The target is the aspartyl protease inhibitor from Toxocara canis.

Target sequence: MHLKKHEGFLKPGLQDGNKLYLGDILIRNLTKNDELLKKAYDEQVSEYNEKLKGVNELVRKGEKAVNVPQPPLIPKYCRDYDTTEFLFDGCVVLNSKVYVNGTEKRHLSPEEVDQMRKFINDTIDFLDYQNRIYQKGSGLEAALAIAAVQQPERPKISC

Starting minibinder: MEILRMRFFRYDGERYIAVFYRSPDGKYYATVFSNGKSVTLPVPSDDPEDMEEAFRRALRELRRL

This is the structural model for those sequences.
């Protein structure tokens, strides 16, 4: 099991290389500009953590948390990536690219991207509906209500 | 609603979709669905092992319906 808890898509996941990962997938090496942004981000995280120590100390003493710092913005080189993993039988789709055994095989076509976007939106709508139904109750009535709506249609992705 | 992982698979001749997500309440859930039926179970964490365990249990419950 090789899950790096979301750290890989926010910053490089390996210490002996300047590499950008999304989950377990190597995306690319960091450029020199990326490395400068990473250094600046790491310094901001260090400063944030120091401020957070002060807030946590107040909370531990039973005092109200004041001056809670905002976490720094993630580096610019991370912001353009879709971090959702789509596990198909035979491949993984991540950031509109198809990977087989951790190696990029191809990009999604424009039609495939459109199908993925529609599927994601339909899934969010379905889960939101399901959540609203379960807030009102459970059991047979809830199950029937959820069954009455159309489930998201699987995207047609060729591995 | 934050979708973390989706798995598309076949089992015993049927197609299923499993979704691992964080709901607005901050808790993790897994939903497995196929052919108008679905099962949702809570997941203790975002650890992949917990997600896969919830996934397997949700699939077993779904197939009993």
């Amino acid at each position: 099991m090789h899950l790096k808890k979301h750290e890989g898509f926010l910053k490089p996941g390996l210490q002996d290389g300047n590499k950008l990962y999304l989950g377990d997938i190597l995306i690319r090496n960091l450029t020199k500009n990326d490395e400068l942004l990473k250094k600046a981000y790491d310094e901001q995280v260090s400063e944030y953590n120091e401020k957070l120590k002060g807030v946590n100390e107040l909370v531990r003493k039973g005092e109200k948390a004041v001056n809670v710092p905002q976490p720094p913005l993630i580096p610019k080189y991370c912001r353009d990536y879709d971090t959702t993993e789509f596990l198909f039988d035979g491949c993984v789709v991540l950031n509109s690219k198809v990977y087989v055994n951790g190696t990029e095989k191809r990009h999604l076509s424009p039609e495939e991207v459109d199908q993925m976007r529609k599927f994601i939106n339909d899934t969010i709508d379905f889960l939101d509906y399901q959540n609203r139904i379960y807030q009102k109750g459970s059991g047979l009535e809830a199950a029937l209500a959820i069954a009455a709506v159309q489930q998201p249609e699987r995207p047609k992705i060729s591995c | 609603m934050e979708i973390l992982r989706m798995r598309f698979f076949r089992y015993d001749g049927e197609r299923y979709i499993a979704v691992f997500y964080r709901s607005p309440d901050g808790k993790y859930y897994a939903t497995v669905f196929s052919n108008g039926k679905s099962v949702t179970l809570p997941v203790p964490s975002d650890d992949p092992e917990d997600m896969e365990e919830a996934f397997r249990r949700a699939l077993r419950e779904l197939r009993r319906l």

All structures and effects on binding here are computational predictions, not measurements.

## Candidate 1: E49K

Introducing E49K into the binder leaves its predicted affinity essentially unchanged. Neither side chain at this helix position makes steady contact with the target, which probably explains why reversing the charge matters so little. The starting design remains the best so far.

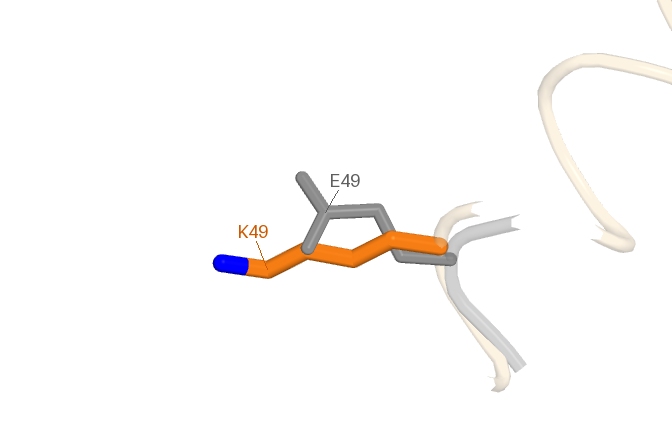
E49K, with no target residue near enough to draw; close-ups show old side chains in gray, new ones in orange and target residues in blue. Throughout, dashed lines are the polar contacts of just the one model drawn; the text follows the consensus of the predictions, so the two can differ.

## Candidate 2: R5G and M6N

Together, R5G and M6N are likely very detrimental to binding. Both sit in the binder's first strand. R5 normally forms a salt bridge with target E85 and rests against L87. M6 pairs its backbone with those residues and packs against target F86, F119 and T123.

The variant cannot be placed reliably on the target. Losing the charge or the hydrophobic packing could explain this, and the pair is dropped.

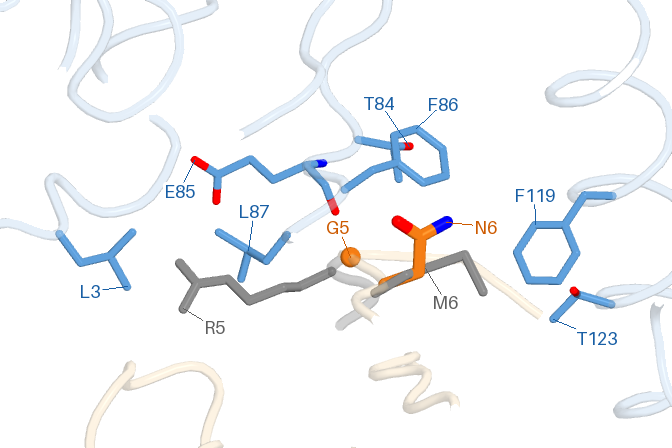
R5G and M6N laid onto the earlier pose, near target E85, F86, L87, F119 and T123.

## Candidate 3: I17R and S34L

The I17R/S34L variant's predicted binding falls far short of the best design so far. I17, in the second strand, lies against target F119 and R154, while S34, in the third, only grazes Q151. No trustworthy pose emerges. An arginine beside target R154 plausibly causes repulsion, though S34L may contribute too. Neither is kept.

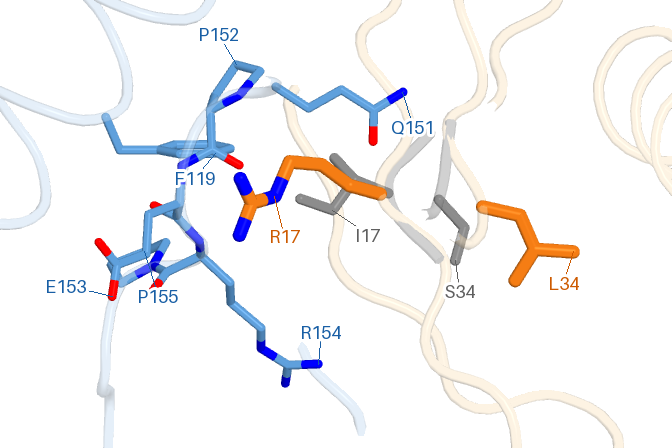
I17R and S34L laid onto the earlier pose, near target F119, Q151 and R154.

## Candidate 4: D47I

D47I yields a binder predicted to be about equivalent to the best design so far, and is not kept. This loop position has no lasting target contact with either residue. Elsewhere, binder R15 gains packing against target R154, while binder S38 loses its hydrogen bond to Q130.

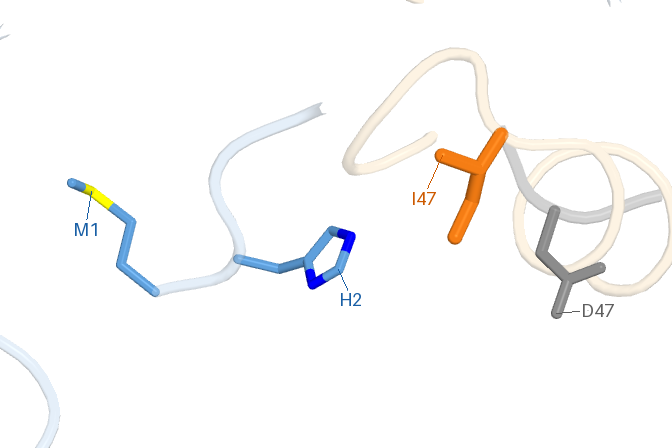
D47I near target M1 and H2.

## Candidate 5: M6K

Introducing M6K sharply decreases predicted affinity. Methionine fits against target F86, F119 and T123, whereas the lysine variant has no dependable pose. Burying a charge in this largely nonpolar patch is probably costly, which also fits the outcome of the variant containing M6N. M6 stays.

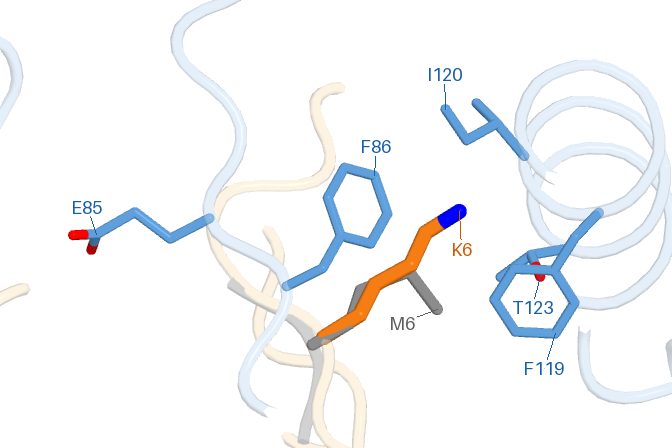
M6K laid onto the earlier pose, near target F86, F119 and T123.

## Candidate 6: S38Q

S38Q is likely neutral for binding. In the fourth strand, glutamine keeps serine's packing on target F126 and hydrogen bond to Q130, and also reaches I146. The pose shifts, and binder E2 gains a salt bridge with target K11. The added contacts bring no clear benefit, so S38 stays.

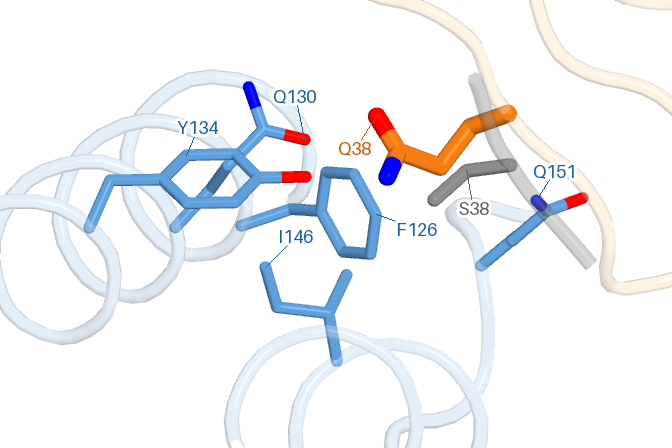
S38Q near target F126, Q130 and I146.

## Candidate 7: G36K

The G36K variant's predicted binding parallels the best design so far. This loop residue hydrogen-bonds to target Q151 through its backbone, which lysine can do as well as glycine. The pose moves, and binder M6 picks up contact with target I120. The mutation is set aside.

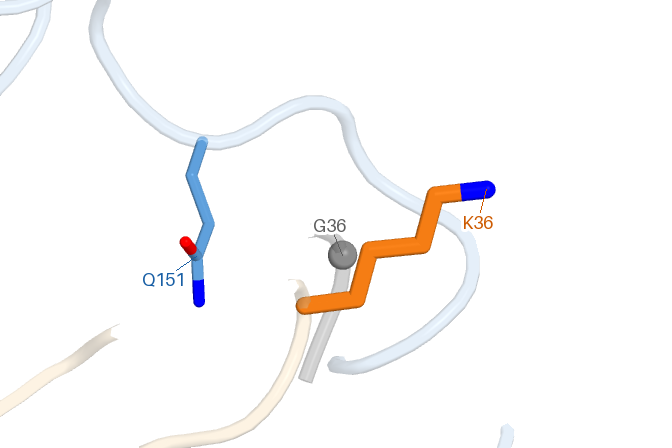
G36K beside target Q151.

## Candidate 8: F33Q

F33Q yields a looser binder in the prediction. The phenylalanine, in the third strand, covers target Q151 and P152, but glutamine reaches only Q151. A broad aromatic face probably suits the proline ring better than a polar amide does. F33 stays.

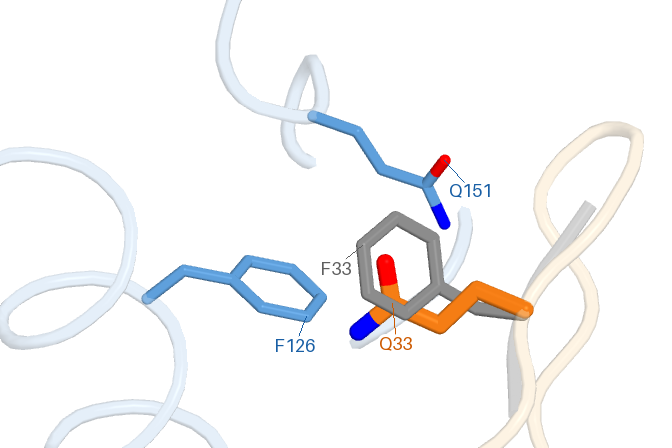
F33Q near target F126 and Q151.

## Candidate 9: R5E

Introducing R5E decreases predicted affinity. Packing on target L87 survives, but the salt bridge with E85 gives way to neighbouring negative charges. The pose shifts, and binder I3 loses its backbone hydrogen bond to target T84. Repulsion probably unsettles the strand pairing, and R5 is retained.

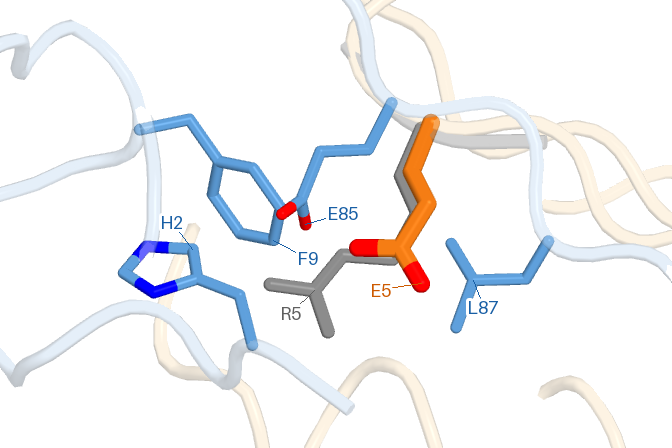
R5E near target E85 and L87.

## Candidate 10: L4N, R7M, F8Q and F33I

The combination of L4N, R7M, F8Q and F33I is likely highly detrimental to binding. In the best design so far, L4 brushes target T84 and E85, R7 rests on L87, and F33 covers Q151 and P152. F8 pairs its backbone with target L87 and nestles among F86, F88, F119, R154 and P155.

The variant's placement is uncertain. Removing F8's ring from that aromatic cluster is a plausible cause, but the effects cannot be separated. All are dropped.

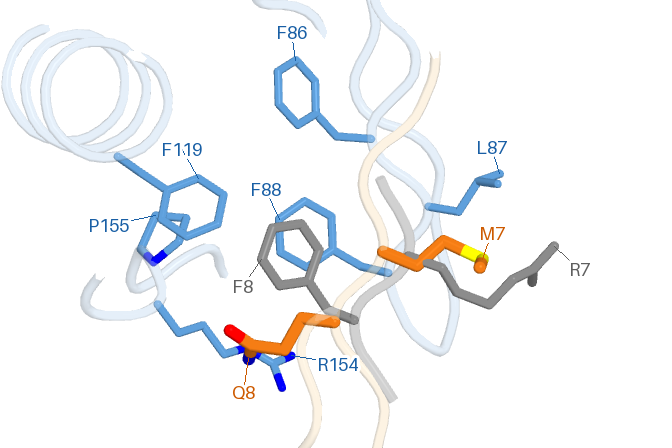
F8Q and R7M laid onto the earlier pose, near target F86, L87, F88 and F119.

## Candidate 11: R15E and D47E

The R15E/D47E variant's predicted binding outperforms the best design so far. In the second strand, R15 sits near the like charge of target R154, and glutamate turns this into a salt bridge. E47 just reaches target K4, where D47 has no steady contact, and binder P48 now packs against target H6.

Charge matching at position 15 is the likeliest explanation, although neither mutation is tested alone. Both are carried forward.

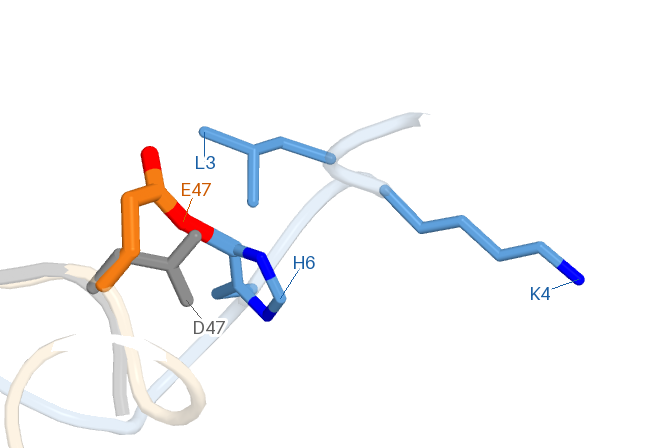
D47E near target L3, K4 and H6.

## Candidate 12: R7V and P44T

R7V and P44T yield a binder predicted to match the best design so far. Valine rests on target L87 as arginine does, suggesting that position 7 needs no charge. Loop position 44 skims target N56 either way.

Binder I17 and F33 gain packing on target R154 and F126, respectively, and binder Y21 hydrogen-bonds to Q130, while P48 leaves target H6. Neither mutation is kept.

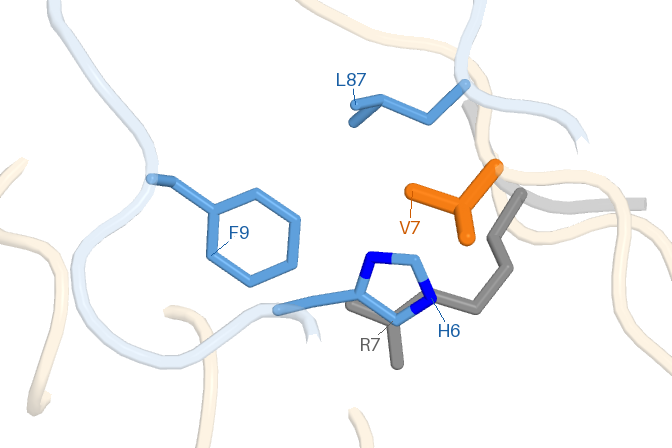
R7V near target H6, F9 and L87.

## Candidate 13: E49Q

Introducing E49Q leaves predicted affinity about the same. Like glutamate and lysine, glutamine finds no steady partner on the target from here. Binder I17 gains contact with target R154, and binder P48 loses contact with H6. E49 stays.

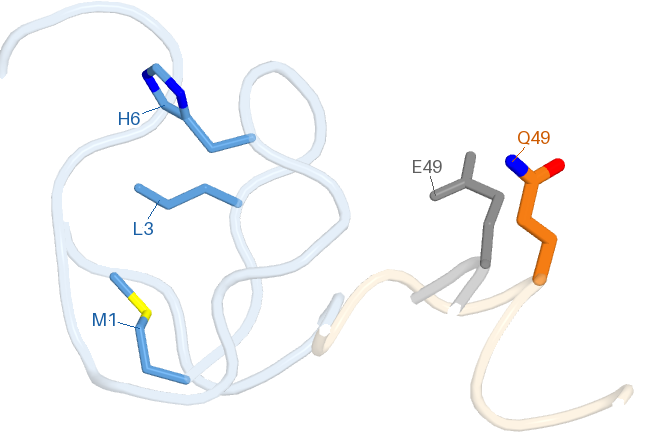
E49Q near target M1, L3 and H6.

## Candidate 14: M1Q and R5E

M1Q with R5E is likely detrimental to binding. The binder's terminal methionine lies along target I124, L127 and D128, while glutamine touches only L127. E5 again replaces the salt bridge to target E85 with like charges, and it loses contact with F9. R5E is unfavourable alone, so any added cost of M1Q is unclear. Both are dropped.

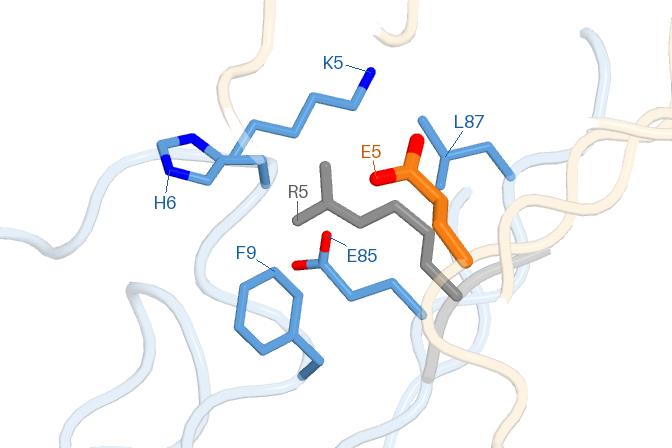
R5E near target F9, E85 and L87.

## Candidate 15: M6V

The M6V variant is predicted to outperform the best design so far in binding. Valine keeps the backbone pairing with target E85 and L87 and the packing on F86 and F119, but no longer reaches T123. Binder I3, I17 and F33 gain contacts with target I120, R154 and F126, respectively.

Unlike lysine or asparagine, valine keeps the site hydrophobic. Its compact, strand-favouring shape may also let neighbouring residues settle closer. M6V is carried forward.

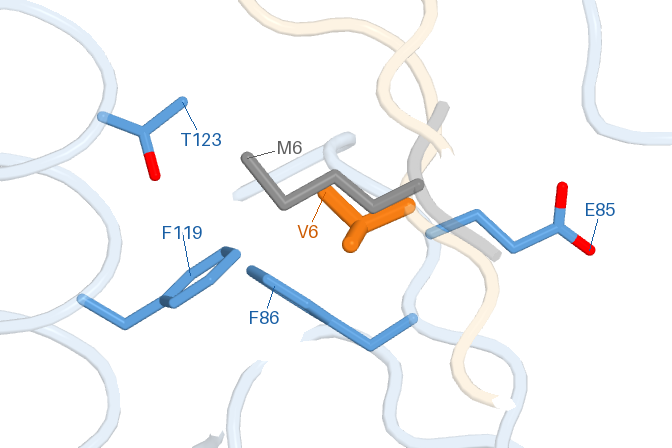
M6V near target E85, F86, F119 and T123.

## Candidate 16: E2R, I3L, T31V and E52L

Applied together, E2R, I3L, T31V and E52L yield a tighter predicted binder. In the first strand, R2 hydrogen-bonds to target T83, where E2 has no steady contact. L3 preserves isoleucine's backbone bond to target T84 and its packing on I120, T123 and I124.

In the third strand, V31 has less contact with target L127 than threonine does, and helix position 52 still makes no steady contact. The pose shifts, and binder T40 gains packing on target Q130. The new hydrogen bond may help, but no mutation can be credited individually. All are kept.

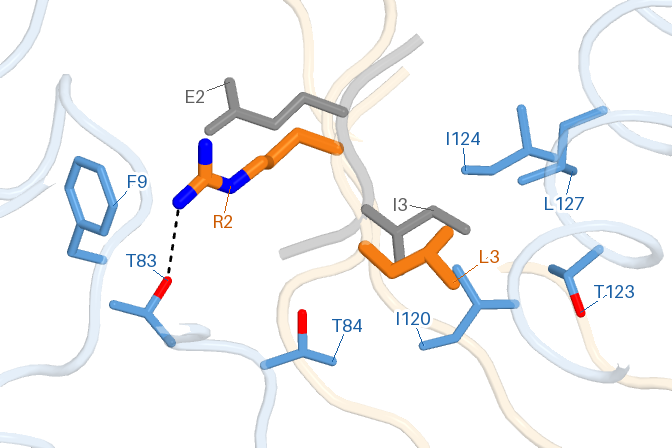
E2R and I3L near target T83, T84, I120, T123 and I124.

## What the target wants

The best design overall is candidate 16, carrying E2R, I3L, M6V, R15E, T31V, D47E and E52L. It is predicted to bind far better than the starting design, with a confidently modelled interface.

Final sequence: MRLLRVRFFRYDGEEYIAVFYRSPDGKYYAVVFSNGKSVTLPVPSDEPEDMLEAFRRALRELRRL

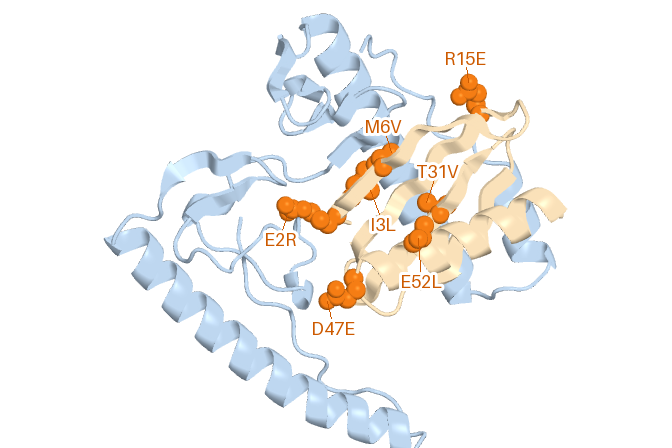
The final complex, with the target pale blue, the binder pale orange and the side chains that differ from the start as orange spheres.

The predictions favour a first strand that pairs with target T84 to L87 and presents hydrophobic side chains: leucine or isoleucine at binder position 3, a compact valine at 6 and phenylalanine at 8. Binder M1, I17, V19 and Y21 extend this packing along the target helix from F119 to D128, and aromatic F33 covers target F126, Q151 and P152. Support for F8 and I17 comes from their contacts and from combined mutations only.

Around this core, the predictions favour complementary charges: binder R5 opposite target E85, and E15 opposite R154. In the final model, binder D46 and E47 also form salt bridges with target K11. Binder positions 7, 36, 38, 44 and 49 appear to tolerate the replacements tried.

The changes to avoid, on these predictions, are a charged or polar residue at binder position 6, an acid at 5, a polar replacement for F33, and probably a polar residue at 8 or a positive charge facing target R154.